# Editing a nanobody against a phage portal protein

The target was a phage portal protein, possibly a single domain of it: MSSLKAFLNPIQTENREVFISDRFQENGEKVPFVIRPISQDENETIIRKHTKKDKKKENEYFDRVAYNQDLVSTAVVEPDLKSDELQRAYGVIGESKLLAKMLYVGEYADLMKEVQELSGLDKDINDDIEEAKN

The starting nanobody (both chains are numbered sequentially): QVQLVESGGGLVQPGGSLRLSCAASGFTYFPFGLYWVRQAPGKGPEWLSHMNLLIGTIKYTDSVKGRFTISRDNAKNTLYLQMNSLKPDDTAVYYCVAFRLIGGSKIYWGQGTQVTVSS

In silico complex, binder last:
């Protein structure tokens, strides 16, 4: 029988500091992005948000680009992408648009990869199968 | 009800080509991972190819890399395996497999289609 206490008090996966670019510095020191793991419930919510039915054929359409943009911006803890000051400085409204404005293409791709890895979304064929078996 | 139905198997000569299809139906949302797996007589299953539909990556095992190509037709909800330069060692039952995360982690297997590579 499983112990209820263990499931009431799980060890949490820590946030991860990621140094995406040397361009972000304070007092000559590099400032990292801080990202958090995404829960199953959050991931399902974002997937449903970006899954639509084709009006003509009742086919589902998944917007993978919009999903990944929403996922990455949801996972960023620092900087605070909701900051009005920060959004005004970059001339945008919204967390996803702010992040896309702040980062060059390669920097954005690197951040996305770190977010996917922290939450286990990039697992290969053997990892997926072993988890399903267990 | 999730269903996966493979087709396109058959007898082919060494060096030949074959295209397998897997028709998928019954998903409330698209599957996150699609795989081709084969099992030769007297051997365990060999996981050949993976298409991660969430992040858009494709991977192959070394034994088929460069010869086999996984692809998908979103409009037909069909997974394909293009098999070129076939060898007798490729003789096996081929299965498509789908992995989902929405509503819990689930693995779904097709019934399989026989591929025989022989003179």
């Amino acid at each position: 029988m499983s112990s209820l206490k263990a499931f009431l008090n799980p060890i949490q996966t820590e946030n991860r500091e990621v140094f995406i670019s040397d361009r972000f510095q304070e007092n000559g020191e590099k400032v990292p992005f801080v990202i958090r793991p995404i829960s199953q419930d959050e991931n399902e919510t974002i997937i449903r948000k970006h899954t639509k039915k084709d009006k003509k054929k009742e086919n589902e359409y998944f917007d993978r680009v919009a999903y990944n943009q929403d996922l990455v911006s949801t996972a960023v803890v620092e900087p605070d992408l909701k900051s009005d000051e920060l959004q005004r400085a970059y001339g945008v409204i919204g967390e996803s648009k702010l992040l896309a404005k702040m980062l060059y293409v390669g920097e954005y791709a690197d951040l996305m990869k770190e977010v996917q890895e922290l939450s286990g979304l990039d697992k290969d064929i053997n990892d997926d199968i072993e988890e399903a078996k267990n | 009800q999730v269903q996966l139905v493979e087709s396109g198997g058959g007898l082919v000569q060494p060096g030949g080509s074959l295209r397998l299809s897997c028709a998928a139906s019954g998903f409330t949302y698209f599957p996150f991972g699609l795989y081709w797996v084969r099992q030769a007589p007297g051997k365990g299953p060999e996981w050949l190819s993976h298409m991660n539909l969430l992040i858009g990556t494709i991977k192959y095992t070394d034994s088929v890399k460069g010869r086999f190509t996984i692809s998908r037709d979103n409009a037909k909800n069909t997974l394909y395996l293009q098999m070129n330069s076939l060898k007798p060692d490729d003789t096996a039952v081929y299965y498509c497999v789908a992995f989902r995360l929405i509503g819990g982690s689930k693995i779904y297997w097709g019934q399989g289609t026989q591929v025989t590579v022989s003179s």

All structures and binding outcomes here came from computation, not measurement.

## The binder's CDR2 and CDR3 loops

The first mutant combined H50F and I107V. The binder's His50 had rested against the target's Ile125, and its Ile107 against Ile129 and Ala132. Once these edits were introduced, the predicted interaction weakened. No reliable binding arrangement emerged, so neither the greasier ring nor the shorter side chain could be singled out.

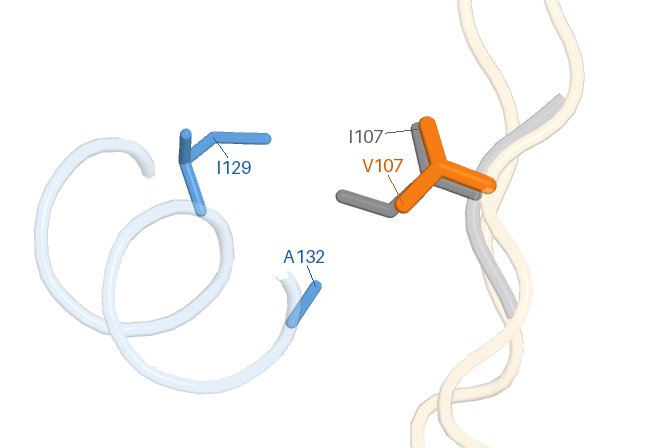
I107V laid onto the earlier pose near target Ile129 and Ala132, with the old side chain gray, the new one orange and target residues blue. Each close-up shows one of several predicted models, with close polar atoms joined by dashes; the description keeps to bonds found in a majority of the models.

G103I added a branched side chain in CDR3, where glycine had made no consistent target contact. This form was predicted to perform worse than the parent sequence. Its position on the target was uncertain; the loop may need glycine's flexibility or small size.

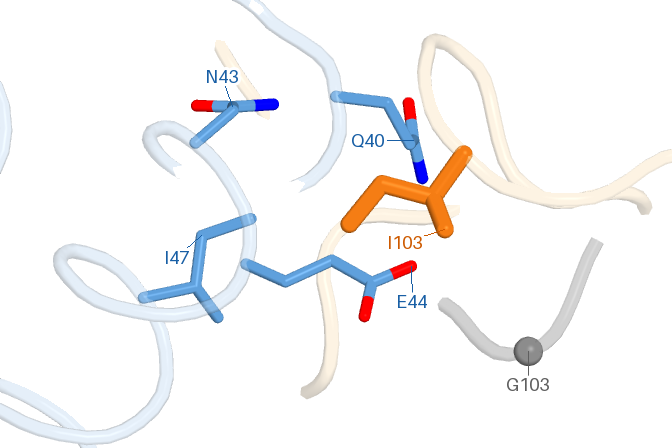
G103I laid onto the earlier pose near target Gln40, Asn43, Glu44 and Ile47.

L54F changed a CDR2 leucine nestled among the target's Ile47, Phe62 and Tyr67. The mutant was expected to grip far less tightly, and it found no convincing pose. Both side chains are hydrophobic, so the trouble was probably the size and shape of the rigid ring.

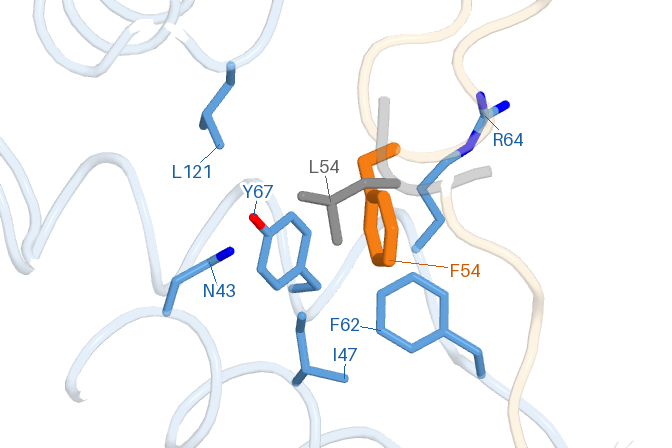
L54F with target Ile47, Phe62, Tyr67 and their neighbors.

## CDR1, CDR3 and the target's Ile47, Glu60 and Phe62

F32H replaced a CDR1 phenylalanine that leaned on the target's Ile47. With histidine there, the modelled interaction strengthened, and this became the parent sequence. His32 only grazed Ile47, and the binder's Tyr29 left the target's Thr51. However, the binder's His50 gained a hydrogen bond to the target's Asp128, and its Leu54 backbone gained one to Asn68. The smaller ring may have let the binder settle more favorably.

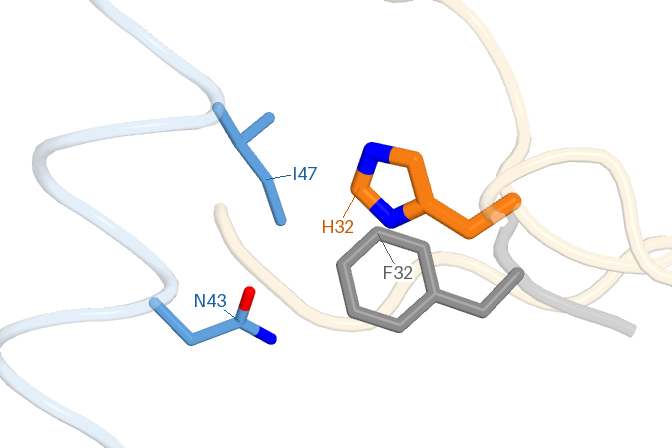
F32H beside target Asn43 and Ile47.

F30V shrank a CDR1 residue whose ring met the target's Phe62 and whose backbone hydrogen-bonded to Glu60. In the prediction it fared worse than the parent sequence. Valine still reached Phe62, but the Glu60 bond disappeared, as did the bond from binder His50 to target Asp128. In this pose, nothing seemed to make up for those losses.

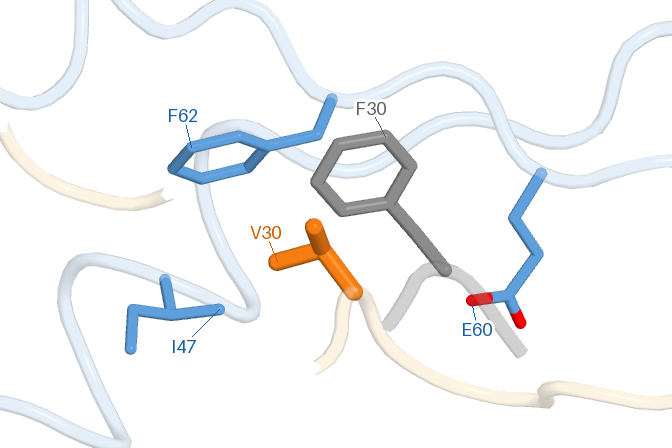
F30V with target Ile47, Glu60 and Phe62.

The next mutant carried Y29I, F30I and R100E. The binder's Tyr29 had brushed the target's Glu60, Phe30 had contacted Glu60 and Phe62, and Arg100 in CDR3 had formed a salt bridge with Glu60. The computed grip was far looser, with no dependable pose. Putting a negative charge opposite Glu60 was a plausible cause, but two aromatic rings were removed at the same time.

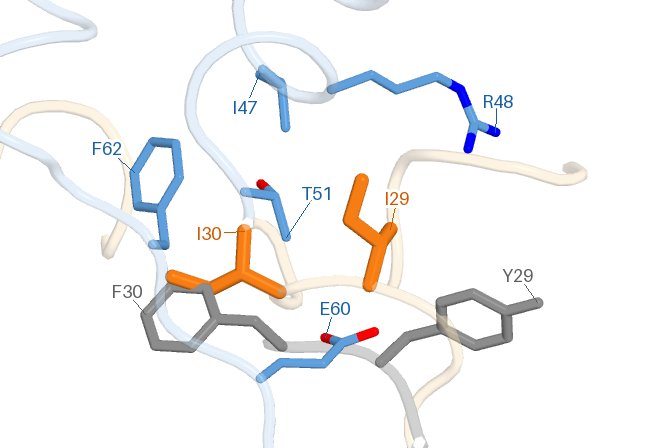
Y29I and F30I near target Ile47, Arg48, Thr51, Glu60 and Phe62.

L53D and F99W came together. Leu53 in CDR2 had skimmed the target's Phe62 and Arg64, while Phe99 in CDR3 lay against Ala132. With both edits in place, predicted binding weakened. Asp53 made a backbone hydrogen bond to Arg64, and Trp99 only just reached Ile125. The binder's Tyr29 regained the target's Thr51, but its Phe30 lost Phe62 and its His50 lost Ile125 and Asp128. Those losses may have outweighed the gains.

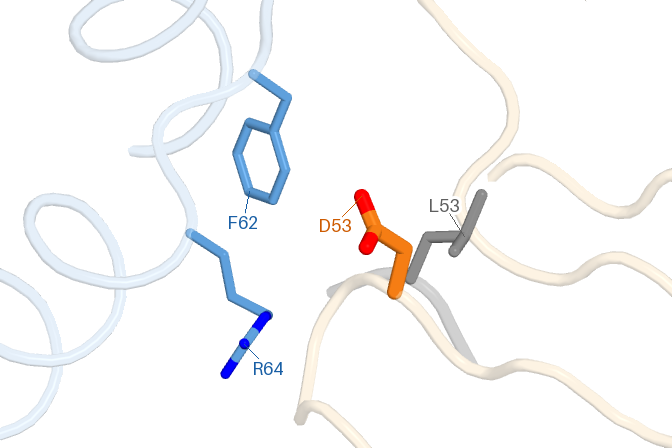
L53D beside target Phe62 and Arg64.

R100K and I102N altered the CDR3 arginine paired with the target's Glu60 and the isoleucine lying across Glu44, Ile47 and Arg48. This form was modelled as far worse than the parent sequence and could not be placed with confidence. Since lysine keeps the positive charge, the loss of isoleucine's hydrophobic surface was a reasonable suspect, though it was not tested alone.

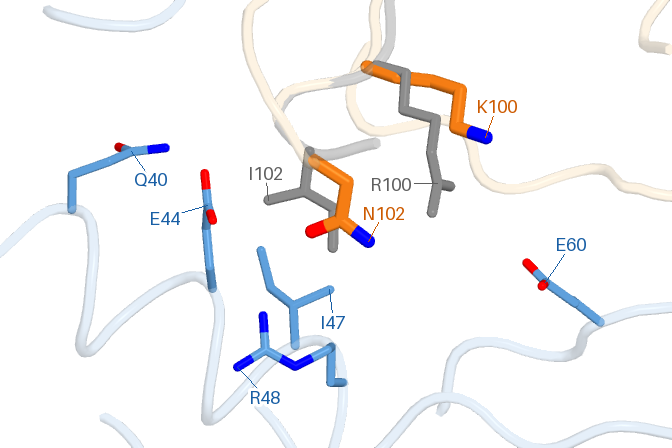
R100K and I102N with target Glu44, Ile47, Arg48 and Glu60.

R100S, on its own, removed the arginine that bridged to the target's Glu60. The mutant was predicted to hold on less tightly. Serine made no lasting contact, and the binder's Lys59 traded a hydrogen bond to the target's Asp122 backbone for contact with Asp124. The salt bridge apparently mattered in this pose.

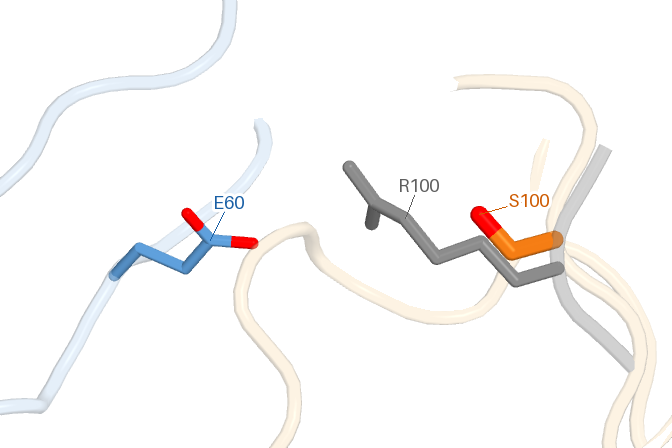
R100S and target Glu60.

H32K put a long, charged side chain where histidine had lightly touched the target's Ile47. Once it was introduced, the computed interaction weakened. Lys32 did form a salt bridge with the target's Asp128, and the binder's Phe30 reached Ile47. But binder His50 lost its bond to Asp128, and binder Lys59 its bond to Asp122. Lysine may simply have taken over a partner that was already engaged.

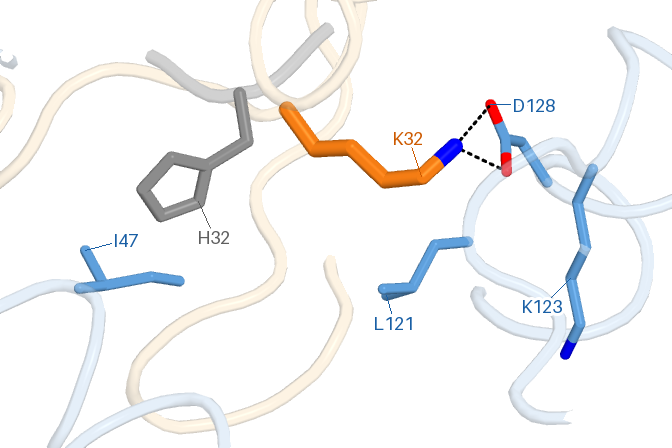
H32K among target Ile47, Leu121, Lys123 and Asp128.

F30L was paired with K106Q. The binder's Phe30 had engaged the target's Glu60 and Phe62, whereas Lys106 in CDR3 had no regular partner. Predicted performance fell below that of the parent sequence. Leu30 kept the backbone bond but lay against Glu60 instead of Phe62, and Gln106 stayed unengaged. Binder Tyr29 and His32 gained contact with target Thr51 and Ile47, while binder His50 lost Asp128 and Phe99 lost Ala132. The lost contacts probably counted for more.

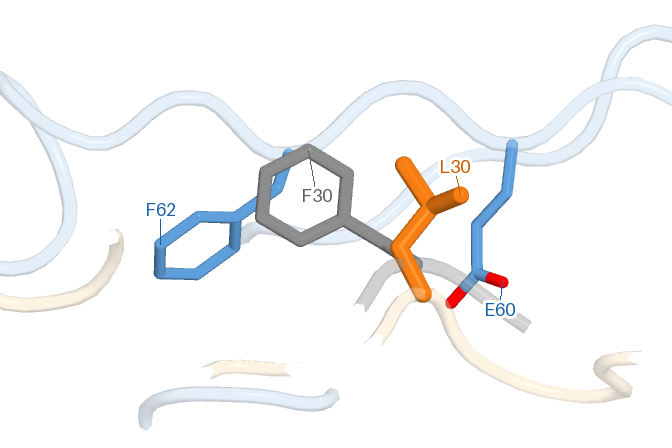
F30L with target Glu60 and Phe62.

## The face toward the target's Leu121 to Ile129

F30V, F99W and R100S were then combined. The binder's Phe30 had held the target's Glu60 and Phe62, Phe99 had touched Ala132, and Arg100 had bridged to Glu60. This form was predicted to grip more tightly, and it became the parent sequence.

The pose shifted. Val30 kept Phe62, Ser100 had no steady partner, and Trp99 settled against the target's Asp124 and Ile125. Binder Tyr29 gained target Ile47 and Thr51, and binder His32 hydrogen-bonded to the Leu121 backbone. Meanwhile, binder His50 let go of Ile125 and Asp128, and Lys59 of Asp122. F30V and R100S had each lost alone, and F99W had lost alongside L53D, so the benefit seemed to belong to the combination, perhaps because releasing Glu60 let the larger ring find a better seat.

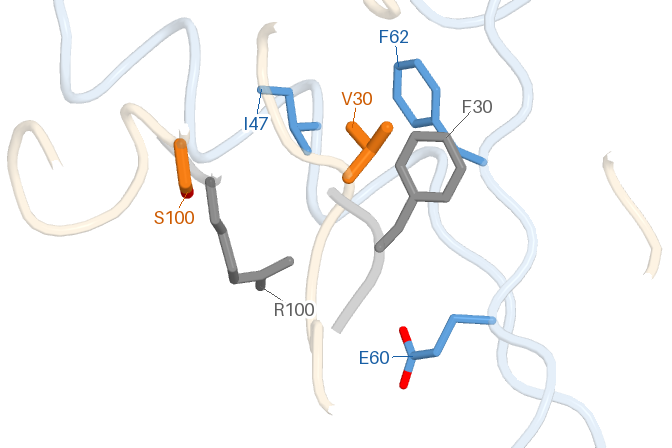
F30V and R100S near target Ile47, Glu60 and Phe62.

H50N and I107T made two binder positions smaller and polar. His50 now rested on the target's Asp124, and Ile107 on Ile125. With these edits the modelled interaction strengthened, and both were carried forward. Asn50 hydrogen-bonded to the target's Asn126, while Thr107 kept only a light touch on Ile125. The binder's framework Val37 met Ile129, its Leu54 gained contact with Tyr67, and its Lys59 formed a salt bridge with Asp124. Smaller side chains may have allowed a closer fit, though neither edit was isolated.

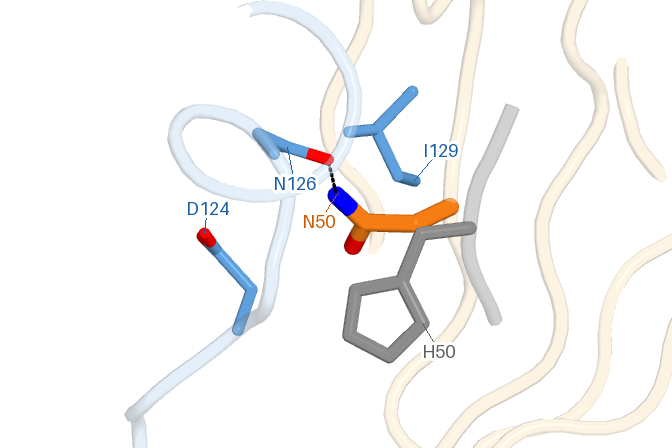
H50N with target Asp124, Asn126 and Ile129.

## Around the target's Glu44, Ile47 and Tyr67

G103D replaced the CDR3 glycine, whose backbone now hydrogen-bonded to the target's Glu44. This form was expected to do worse than the parent sequence. Asp103 made no stable contact, binder Tyr35 lost target Asp124, and binder Leu54 lost Tyr67. Repulsion from Glu44 may have added to the cost of giving up glycine.

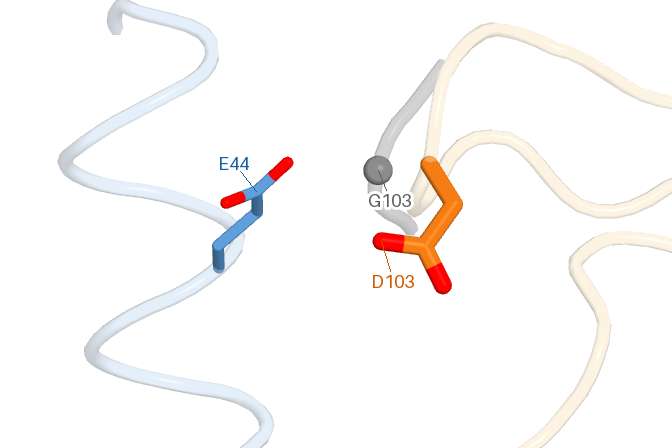
G103D beside target Glu44.

L53Q and L54Y changed neighbors in CDR2. Leu53 had marginal contact with the target's Phe62 and Arg64, while Leu54 sat among Ile47, Phe62 and Tyr67 with a backbone bond to Asn68. The predicted grip was far weaker. Both new residues kept those contacts, but binder Tyr35 lost target Asp124 and binder Gly103 lost its bond to Glu44. A bulkier residue may have nudged the binder out of place.

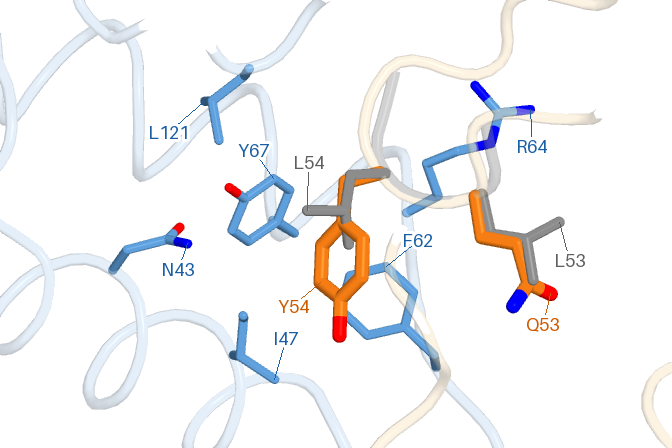
L53Q and L54Y near target Ile47, Phe62, Arg64 and Tyr67.

L54Y was then made alone, replacing the same leucine amid the target's Ile47, Phe62 and Tyr67. The computed interaction again weakened sharply, so L53Q was not needed for a large drop. Tyr54 kept Ile47, Phe62 and the Asn68 bond but lost Tyr67. That modest change hardly explained so large an effect, although the earlier phenylalanine also suggested a site too tight for a ring.

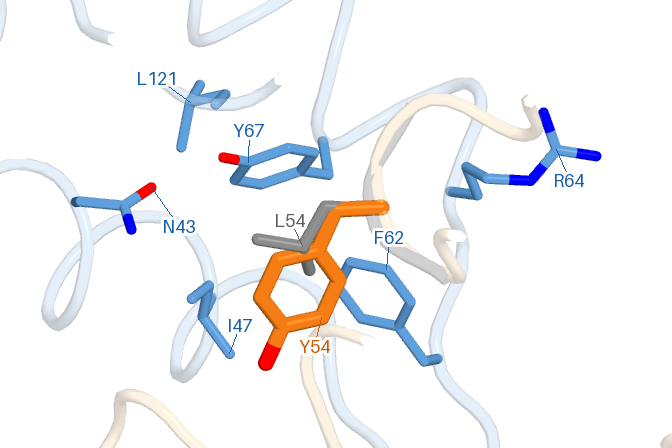
L54Y with target Ile47, Phe62, Tyr67 and their neighbors.

G103R placed a positive side chain on the binder residue whose backbone bonded to the target's Glu44. It was predicted to perform far worse than the parent sequence. The bond survived, but Arg103 came close to the target's like-charged Arg48. Binder Tyr35 and Val37 lost target Ile129, and binder Trp47 lost Glu130 while gaining Ile125. With hydrophobic, acidic and basic replacements all ranking lower, glycine's compactness or flexibility probably mattered beyond any charge effect.

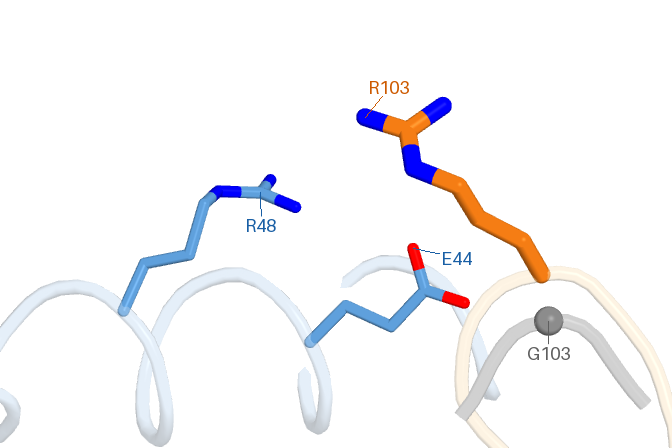
G103R with target Glu44 and Arg48.

N52G and I102F removed a CDR2 side chain and enlarged one in CDR3. Asn52 had hydrogen-bonded to the target's Leu121 backbone, and Ile102 had lain against Glu44 and Ile47. The mutant was modelled as gripping far less tightly, with no trustworthy pose. The missing bond, crowding by the ring, or both could have been responsible.

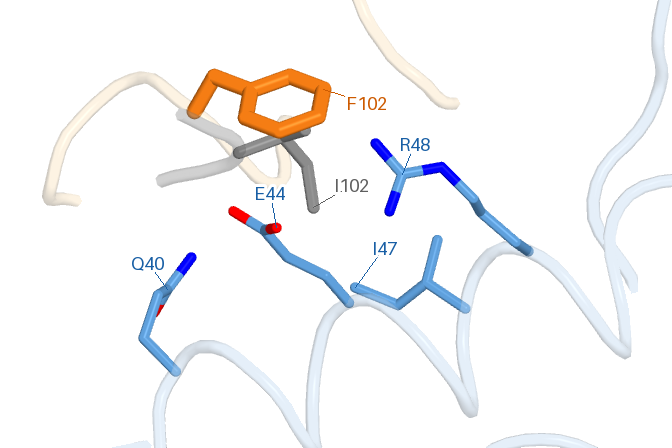
I102F near target Gln40, Glu44, Ile47 and Arg48.

## What this target wants from a binder

The best design carried F30V, F32H, H50N, F99W, R100S and I107T. It had a confidently modelled interface and was predicted to bind far better than the start.

Its sequence was: QVQLVESGGGLVQPGGSLRLSCAASGFTYVPHGLYWVRQAPGKGPEWLSNMNLLIGTIKYTDSVKGRFTISRDNAKNTLYLQMNSLKPDDTAVYYCVAWSLIGGSKTYWGQGTQVTVSS

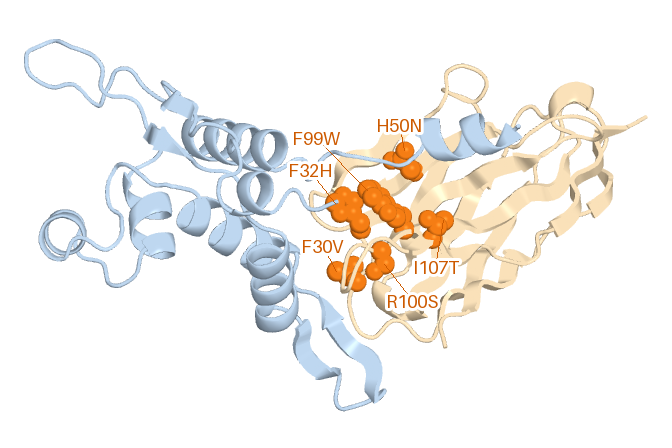
The final complex, with the target pale blue, the binder pale orange and the changed side chains as orange spheres.

The predictions favored compact hydrophobic side chains around the target's Ile47, Phe62 and Tyr67. Leucine suited binder position 54, supported by Val30, Ile102 and the flanking Tyr29. Glycine was preferred at binder position 103, with its backbone bonded to the target's Glu44.

Along the target's Leu121 to Lys133, they favored broad nonpolar contact mixed with small hydrogen-bonding groups. The binder's Tyr35, Val37, Trp47, Ile55 and Trp99 supplied the surface. Its His32 and Asn52 bonded to the target's backbone, Asn50 to Asn126, and Lys59 paired with Asp124.

The predictions argued against aromatic rings at binder position 54, bulk or charge at 103, and lysine at 32. Changes at 52 and 102 also looked risky, though they were tested only in pairs. A salt bridge to the target's Glu60 was dispensable only when positions 30, 99 and 100 changed together, so the favored Val30, Trp99 and Ser100 are best treated as a set.